# Reading a Designed Interface: A Minibinder Against an Archaeal RelE Toxin

The target was the addiction module toxin RelE from an unclassified member of the Theionarchaea; the chain used may be one domain of it. The binder was a 90-residue minibinder.

Target sequence: MSYDLTFSALALKKLKKLDKRNALHILKKLEKIAHSPAHFLEPLRRINAYKVRAGDYRIIVECDHEQEILFVMTLGHRSAIYKEIQRFKI

Starting design: MKKEEEKLEKLRKKYLKDLYEYFSDQVRDLAKEPKKAKGSDKDSEDIKALLSIYKKMARVALKLLNSLNSNKNSKTDKFLERFDRAEDDD

This is the structural model for those sequences.
Amino acid sequence: MSYDLTFSALALKKLKKLDKRNALHILKKLEKIAHSPAHFLEPLRRINAYKVRAGDYRIIVECDHEQEILFVMTLGHRSAIYKEIQRFKI
Amino acid sequence: MKKEEEKLEKLRKKYLKDLYEYFSDQVRDLAKEPKKAKGSDKDSEDIKALLSIYKKMARVALKLLNSLNSNKNSKTDKFLERFDRAEDDD
Repeated sequence: MSYDLTFSALALKKLKKLDKRNALHILKKLEKIAHSPAHFLEPLRRINAYKVRAGDYRIIVECDHEQEILFVMTLGHRSAIYKEIQRFKI
Repeated sequence: MKKEEEKLEKLRKKYLKDLYEYFSDQVRDLAKEPKKAKGSDKDSEDIKALLSIYKKMARVALKLLNSLNSNKNSKTDKFLERFDRAEDDD
């Protein structure tokens, strides 16, 4: 029972800029989480979203349990992710 | 009123088409040269994993595009509203 994984335009833009090794690491982690989202997700308090850790990268996702979709809102290096979280007004 | 809805639908299709094209291009590139891994079983496994992930992502993008064209399923329509969020860097 896997969730479908997809990306916002912002997340795709950021994914396109990564080298293939970092992109693979992020994608493998997201695929693993999409298989069992409730087990891996760490909620963010002020938005209906979750923070995912993949090495030095952080990914912000929404879960749509009704559609069984894991939606990647954005991603970035851990040193810059707080700026990305602020875009969603937490 | 009608113009605004057509604009949003066009934007959603553009984002989903970009997703589909990106992941389909990655599949094509990797499928042409699976032996380019530099003599490591781990690199070969990483390429296989990436290929599988890219195929799945392309399939998800296509599924969502088809949902837009079918004008059905209010649950899918609610999810697709996520592509309407502003993503500009202003």

RelE-family toxins are known for cutting messenger RNA on the ribosome. The site had two characters. One was greasy: Leu12, Leu15, Leu24 and Leu27 on the target's helices, with Phe7, Phe71 and Met73 on its strands. The other was charged: Lys16, Lys20, Arg21 and Lys28 were positive, while Asp4, Glu31, Glu62 and Asp64 were negative.

The starting binder met this site with three helices. Helix 1 placed Tyr15, Leu19, Tyr22 and Phe23 on the greasy part. Helix 2 mixed apolar residues (Leu50, Ile53, Met57) with charged ones (Asp46, Lys56, Lys63). Helix 3 added Phe79, Arg82 and Phe83.

Structures and outcomes alike came from computer models, and no experiment has checked any of them. Each design below was compared with the best design so far.

## 1. D18E

The first swap, D18E, sat on binder helix 1. Predicted affinity rose, and the swap was carried forward. Asp18 had made no lasting contact with the target, whereas Glu18 formed a salt bridge with the target's Lys16. Both side chains are negative, but glutamate is longer, which probably helped it reach the lysine. Elsewhere, binder Arg82 also came to rest against target Asp64.

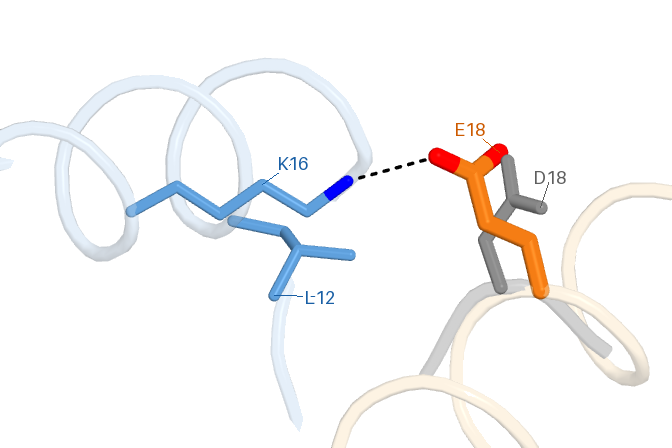
D18E on the binder, with the old side chain in gray, the new one in orange, and the target's Leu12 and Lys16 in blue. Only one of the repeated predictions is pictured each time, with dashes for its possible hydrogen bonds; a bond that most other predictions lack is treated as absent in the text.

## 2. K63Y

K63Y changed a residue toward the end of binder helix 2. Predicted affinity fell sharply, so Lys63 stayed. That lysine had held a salt bridge with the target's Asp4; Tyr63 found no stable partner. Tyrosine carries no charge to offer an aspartate, which is the likely reason for the drop.

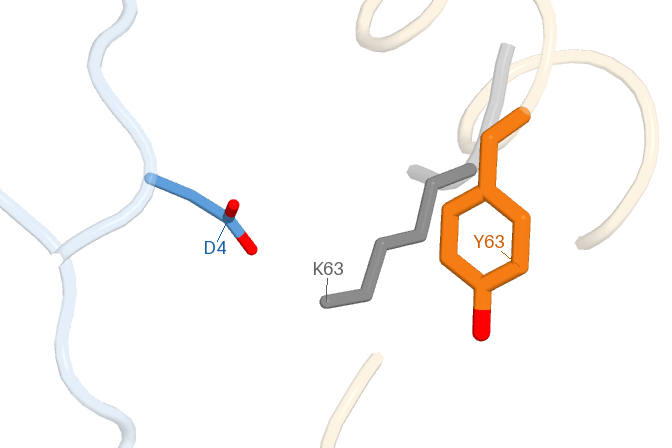
K63Y on the binder, beside the target's Asp4.

## 3. Y15V + A37L

This design joined Y15V on helix 1 with A37L in the loop before helix 2. It was superior by the score, and both swaps were kept. Tyr15 had hydrogen-bonded to the target backbone around Phe7, Ser8 and Ala9; Val15 kept only a contact with Ala9. Leu37 touched nothing on the target, as Ala37 had before it. Leu19 gained Phe7 and Leu64 gained Thr6, but Glu18 lost its bridge to Lys16, and Phe79 let go of Thr6 and Ile69. With gains and losses mixed, the contacts do not explain the improvement, and neither swap can be credited alone.

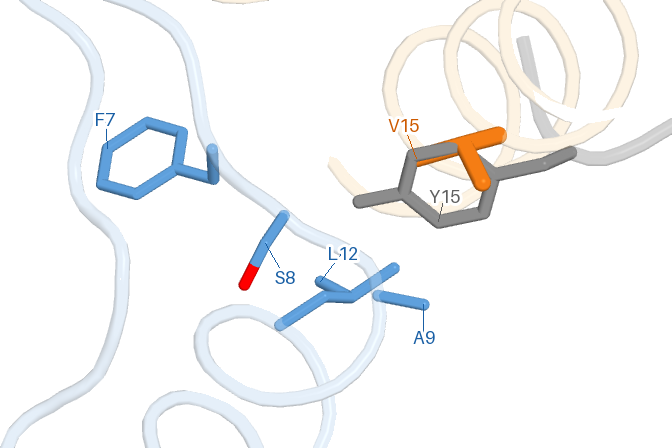
Y15V on the binder, with the target's Phe7, Ser8, Ala9 and Leu12.

## 4. E18W + L19A

Two neighbors on helix 1 changed together: E18W and L19A. The result was far inferior by the score, and both were dropped. Trp18 settled against target Ala9, a spot Val15 then gave up. Leu19 had filled space against Phe7 and Leu12, while Ala19 hardly reached Leu12. Lost apolar bulk at 19 may have contributed, but the pair was not separated.

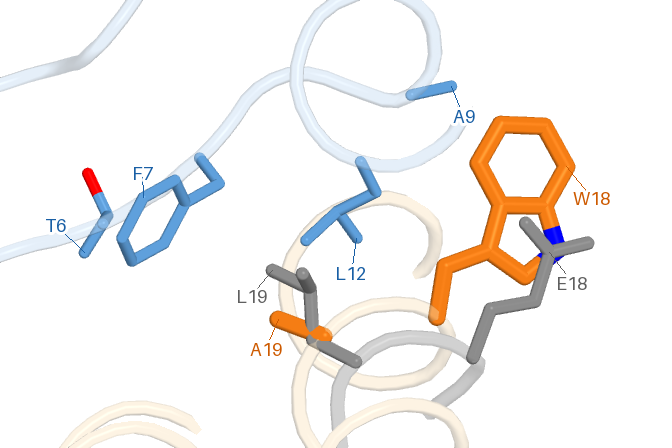
L19A and E18W on the binder, near the target's Thr6, Phe7, Ala9 and Leu12.

## 5. K42T + L50V + V60Y + K63R

All four swaps, K42T, L50V, V60Y and K63R, fell on helix 2. Predicted affinity dropped steeply, and none was retained. The binder shifted on the target. Arg63 kept the salt bridge with Asp4 and added contacts with Gln67 and Ile69, and Tyr60 moved from Asp4 to Thr6 and Ile69. Val50, however, barely met Leu24, where Leu50 had covered both Lys20 and Leu24, and Tyr54 lost Leu27. The shorter valine may have cost some contact, though four swaps at once leave the cause open.

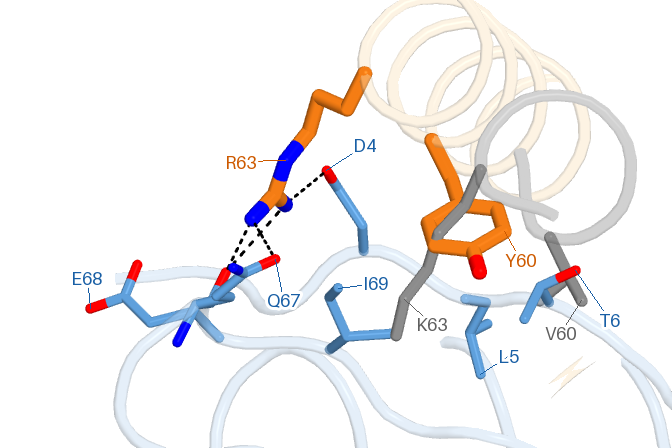
V60Y and K63R on the binder, with the old binder laid onto the new pose, near the target's Asp4, Leu5, Thr6, Gln67, Glu68 and Ile69.

## 6. Y54W + K56E + V60I + L64I

Helix 2 changed again, through Y54W, K56E, V60I and L64I. This design was far inferior by the score and was set aside. The model could not place it reliably, so its new contacts cannot be read. Before the change, Tyr54 lay on Leu27, Val60 on Asp4 and Leu64 on Thr6, while Lys56 bridged to Glu31. K56E would set a negative charge near that glutamate, a plausible problem, but not one isolated here.

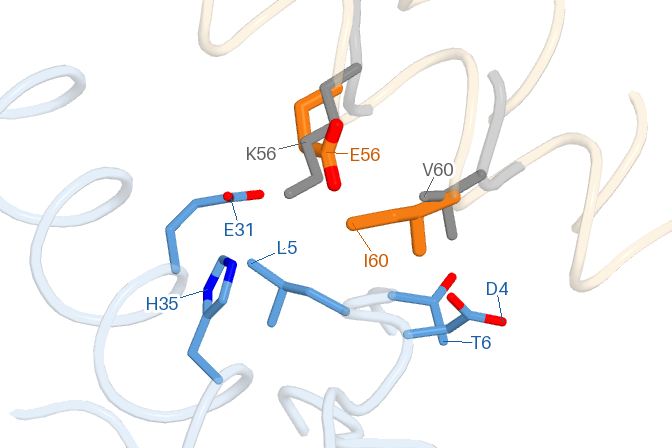
V60I and K56E on the binder, with the variant laid onto the earlier design's pose, near the target's Asp4, Leu5, Thr6, Glu31 and His35.

## 7. F23L + D43E

F23L on helix 1 was paired with D43E at the start of helix 2. Predicted affinity fell by a wide margin, and the best design so far stood. Phe23 had sat against the target's Phe7 and Leu15; Leu23 held neither. Asp43 had bridged to Arg21, and Glu43 did not. Leucine is smaller than phenylalanine and lacks its ring, which may explain the lost greasy contact, but the share owed to each swap is unknown.

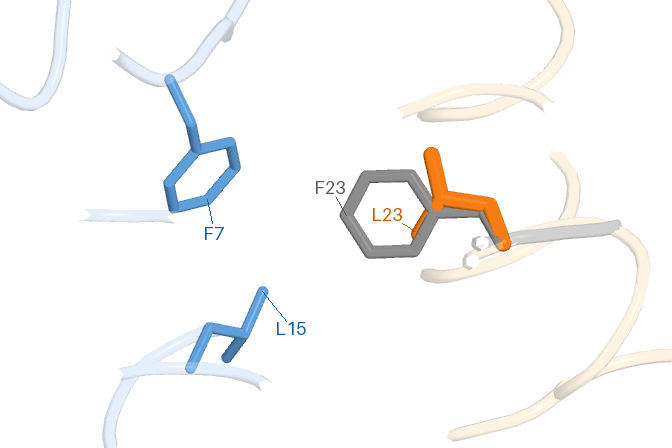
F23L on the binder, beside the target's Phe7 and Leu15.

## 8. L16F + L19Q + L30Y + L50I

Three swaps on helix 1 (L16F, L19Q, L30Y) came with one on helix 2 (L50I). By the score the combination was much inferior, and it was not adopted. Phe16 gained Thr6, and Gln19 hydrogen-bonded to the backbone of Leu5 and Phe7 in place of Leu19's apolar contacts. Tyr30 lost Lys20, and Ile50 kept Leu24 but not Lys20. Weaker cover over Lys20 was one possible factor among several.

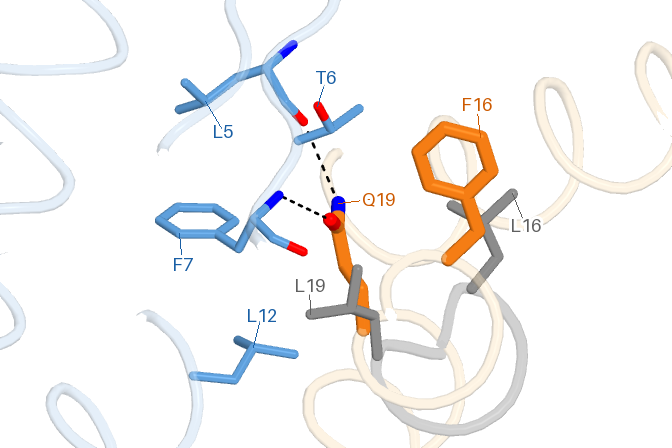
L19Q and L16F on the binder, near the target's Leu5, Thr6, Phe7 and Leu12.

## 9. K63V + L64V

K63V and L64V replaced two adjacent residues late in helix 2. A large fall in predicted affinity followed, and both were rejected. No trustworthy pose came out, so only the old contacts can be discussed: Lys63 bridged to Asp4, and Leu64 touched Thr6. Valine has no charge with which to answer Asp4, a likely part of the loss, as it was for K63Y.

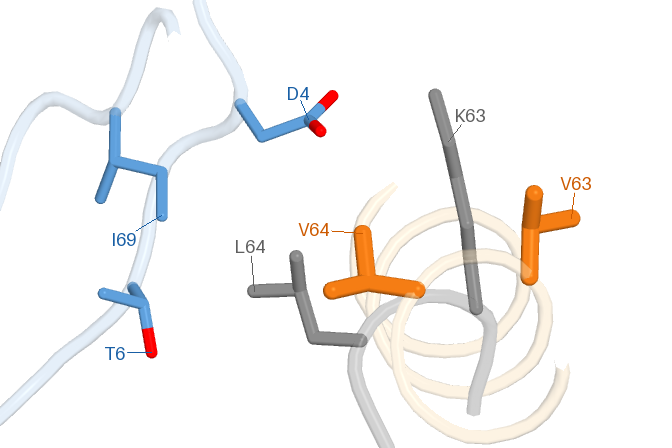
L64V and K63V on the binder, near the target's Asp4, Thr6 and Ile69.

## 10. L19Q

Here L19Q was tested alone. Predicted affinity was essentially unchanged, so Leu19 remained. Gln19 kept Phe7, gave up Leu12, and hydrogen-bonded to the backbone of Leu5 and Phe7. The pose shifted: Tyr22 gained a hydrogen bond to the backbone of Lys16, while Val15 lost Ala9 and Leu64 lost Thr6. The polar gains probably offset the apolar losses. L19Q by itself therefore does not account for the steep drop seen when it came with L16F, L30Y and L50I.

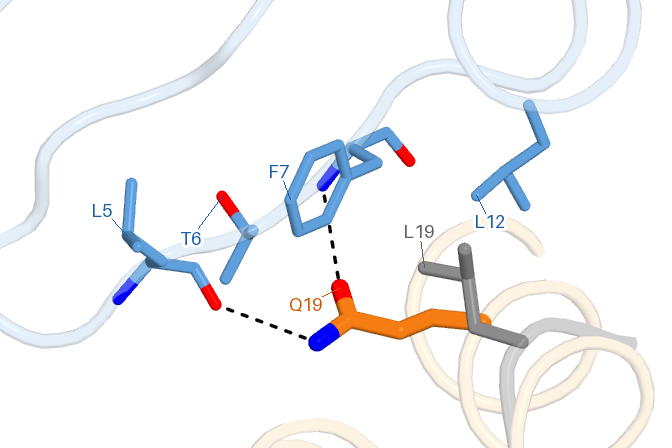
L19Q on the binder, near the target's Leu5, Thr6, Phe7 and Leu12.

## 11. A49E

A49E, on helix 2, was also a single swap. The score put it level with the best design so far, and it was not carried forward. Ala49 had rested on Leu24; Glu49 instead formed a salt bridge with Lys28. Opposite charges suited each other, but the new bridge may have done no more than repay the lost contact with Leu24.

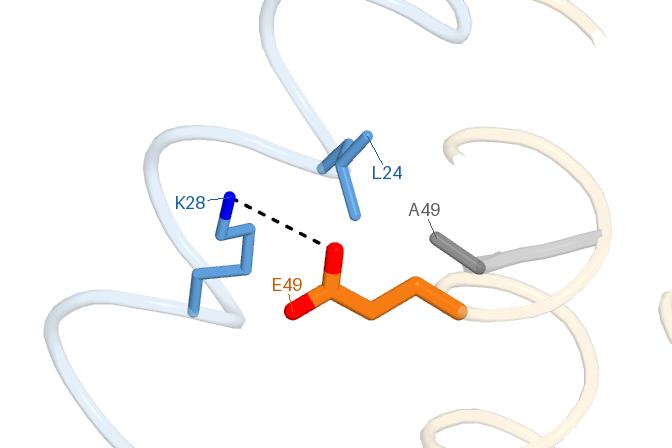
A49E on the binder, beside the target's Leu24 and Lys28.

## 12. Y22K

Y22K struck the middle of helix 1. Predicted affinity collapsed, and Tyr22 was kept. The tyrosine had covered Leu12 and Lys16; with lysine there, the model gave no dependable pose. A positive charge beside Lys16 and a greasy leucine was probably unwelcome.

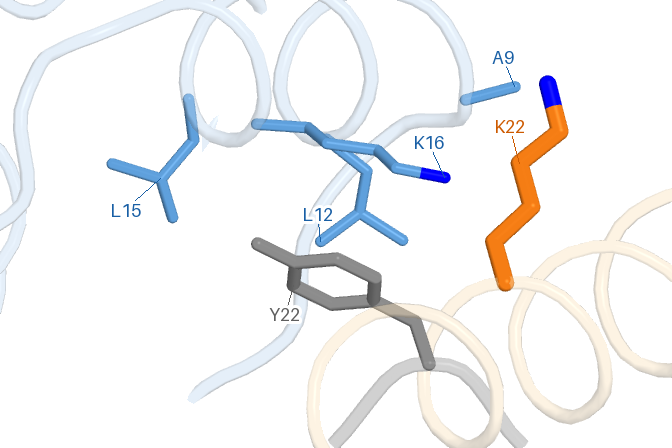
Y22K on the binder, near the target's Ala9, Leu12, Leu15 and Lys16.

## 13. L30A + L68V

L30A, at the end of helix 1, joined L68V, at the end of helix 2. This design was far inferior by the score and went no further. Leu30 had lain along target Lys20, whereas Leu68 had no lasting target contact. The variant's pose was unreliable. Alanine's small side chain would cover less of Lys20, but the pair leaves the blame undivided.

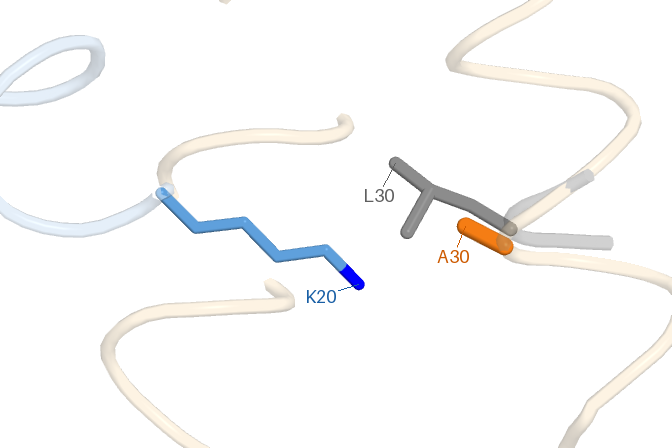
L30A on the binder, beside the target's Lys20.

## 14. Y20V + Y22V

Two tyrosines on helix 1 became valines: Y20V and Y22V. Predicted affinity again fell heavily, and both tyrosines were retained. Tyr20 had not touched the target, while Tyr22 had covered Leu12 and Lys16. No confident placement emerged. Losing the large aromatic ring at 22 is a reasonable suspect, though Y20V may have mattered too.

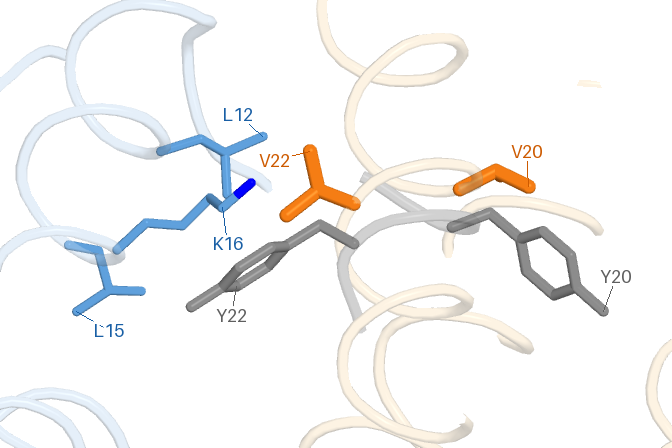
Y22V and Y20V on the binder, near the target's Leu12, Leu15 and Lys16.

## 15. L19M + Y22I + D84G + R85I

L19M and Y22I on helix 1 were combined with D84G and R85I on helix 3. The score was far lower, and all four were discarded. The pose moved. Met19 traded Phe7 for Leu27, and Ile22 traded Leu12 for Leu15. Glu18 recovered its bridge to Lys16, yet Phe23 lost both Phe7 and Leu15, and Val15 lost Ala9. Positions 84 and 85 had no lasting target contact before or after. The loss of Phe23's greasy contacts may have weighed most.

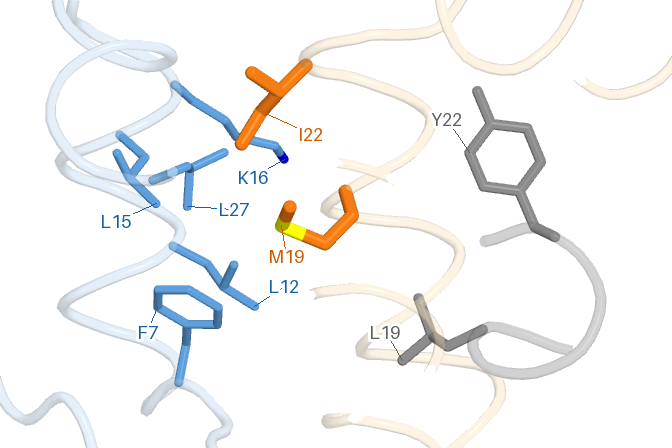
Y22I and L19M on the binder, with the old binder laid onto the new pose, near the target's Phe7, Leu12, Leu15, Lys16 and Leu27.

## 16. A49E + K56R + F79Q + R82F

A49E and K56R on helix 2 came with F79Q and R82F on helix 3. Predicted affinity rose, and all four were carried forward. Glu49 kept Leu24 and bridged to Lys28; Arg56 preserved the salt bridge with Glu31. Phe79 and Arg82 had lacked firm contacts in the previous best, but Gln79 now met Met73 and Phe88, and Phe82 met Arg87 and Phe88. Since A49E alone had changed nothing, the gain probably needed the other swaps, and new apolar contact from Phe82 is one candidate.

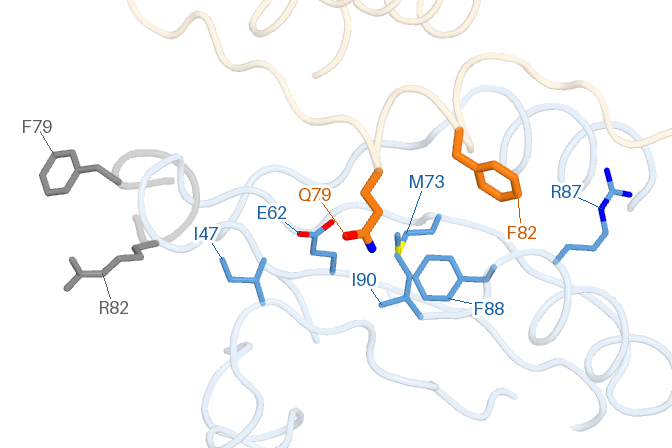
F79Q and R82F on the binder, with the old binder laid onto the new pose, near the target's Ile47, Glu62, Met73, Arg87, Phe88 and Ile90.

## 17. L64H

L64H sat near the end of helix 2. It scored about the same, so Leu64 stayed. His64 kept Thr6 and added Ile69 and a hydrogen bond to Asp4, but Lys63 lost its packing against Asp4 and Phe82 lost Arg87. Gains and losses probably canceled.

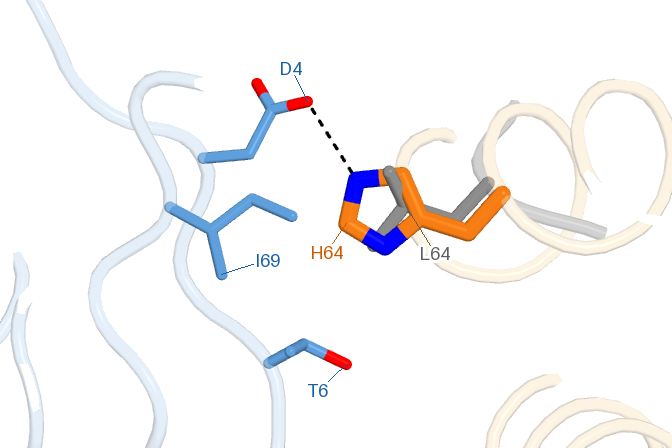
L64H on the binder, near the target's Asp4, Thr6 and Ile69.

## The final design and what this target wants

The overall best was the design from section 16, carrying D18E, Y15V, A37L, A49E, K56R, F79Q and R82F. It was far superior to the start by the score.

Final design: MKKEEEKLEKLRKKVLKELYEYFSDQVRDLAKEPKKLKGSDKDSEDIKELLSIYKRMARVALKLLNSLNSNKNSKTDKQLEFFDRAEDDD

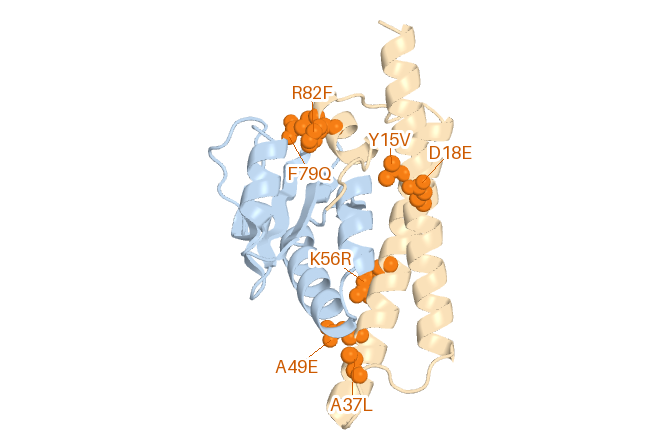
The whole final complex, with the target in pale blue, the binder in pale orange, and the side chains that differ from the start as orange spheres.

On helix 1, the predictions favored a large aromatic at 22 over Leu12 and Lys16: lysine alone failed there, and valine and isoleucine failed in company. Phe23 against Phe7 and Leu15 looked valuable, though its one replacement came with another swap. Position 19 was more forgiving, since glutamine matched leucine when tested alone.

On helix 2, the predictions favored a positive charge at 63 facing Asp4. Tyrosine alone lost heavily, as did valine with a partner; arginine kept the bridge, but its group of swaps still failed. A positive residue at 56 suited Glu31, and a negative one at 43 suited Arg21, both with the doubt that comes from grouped swaps. Glutamate at 49 could bridge to Lys28, but was neutral alone. Leucine at 50 covered Lys20 and Leu24, and its trimmed or branched replacements appeared only in failing groups. Position 64 accepted histidine as well as leucine.

On helix 3, Gln79 and Phe82 reached Met73, Arg87 and Phe88 in the final model, although their separate worth is unknown. Asp77, in the loop before that helix, lay near the target's Glu62, a like-charge pairing that remained a possible weak point.

Overall, the predictions favored greasy and aromatic side chains over the leucines and Phe7, with opposite charges placed at the rim. They advised against removing the charge that answers Asp4 or the aromatic at 22.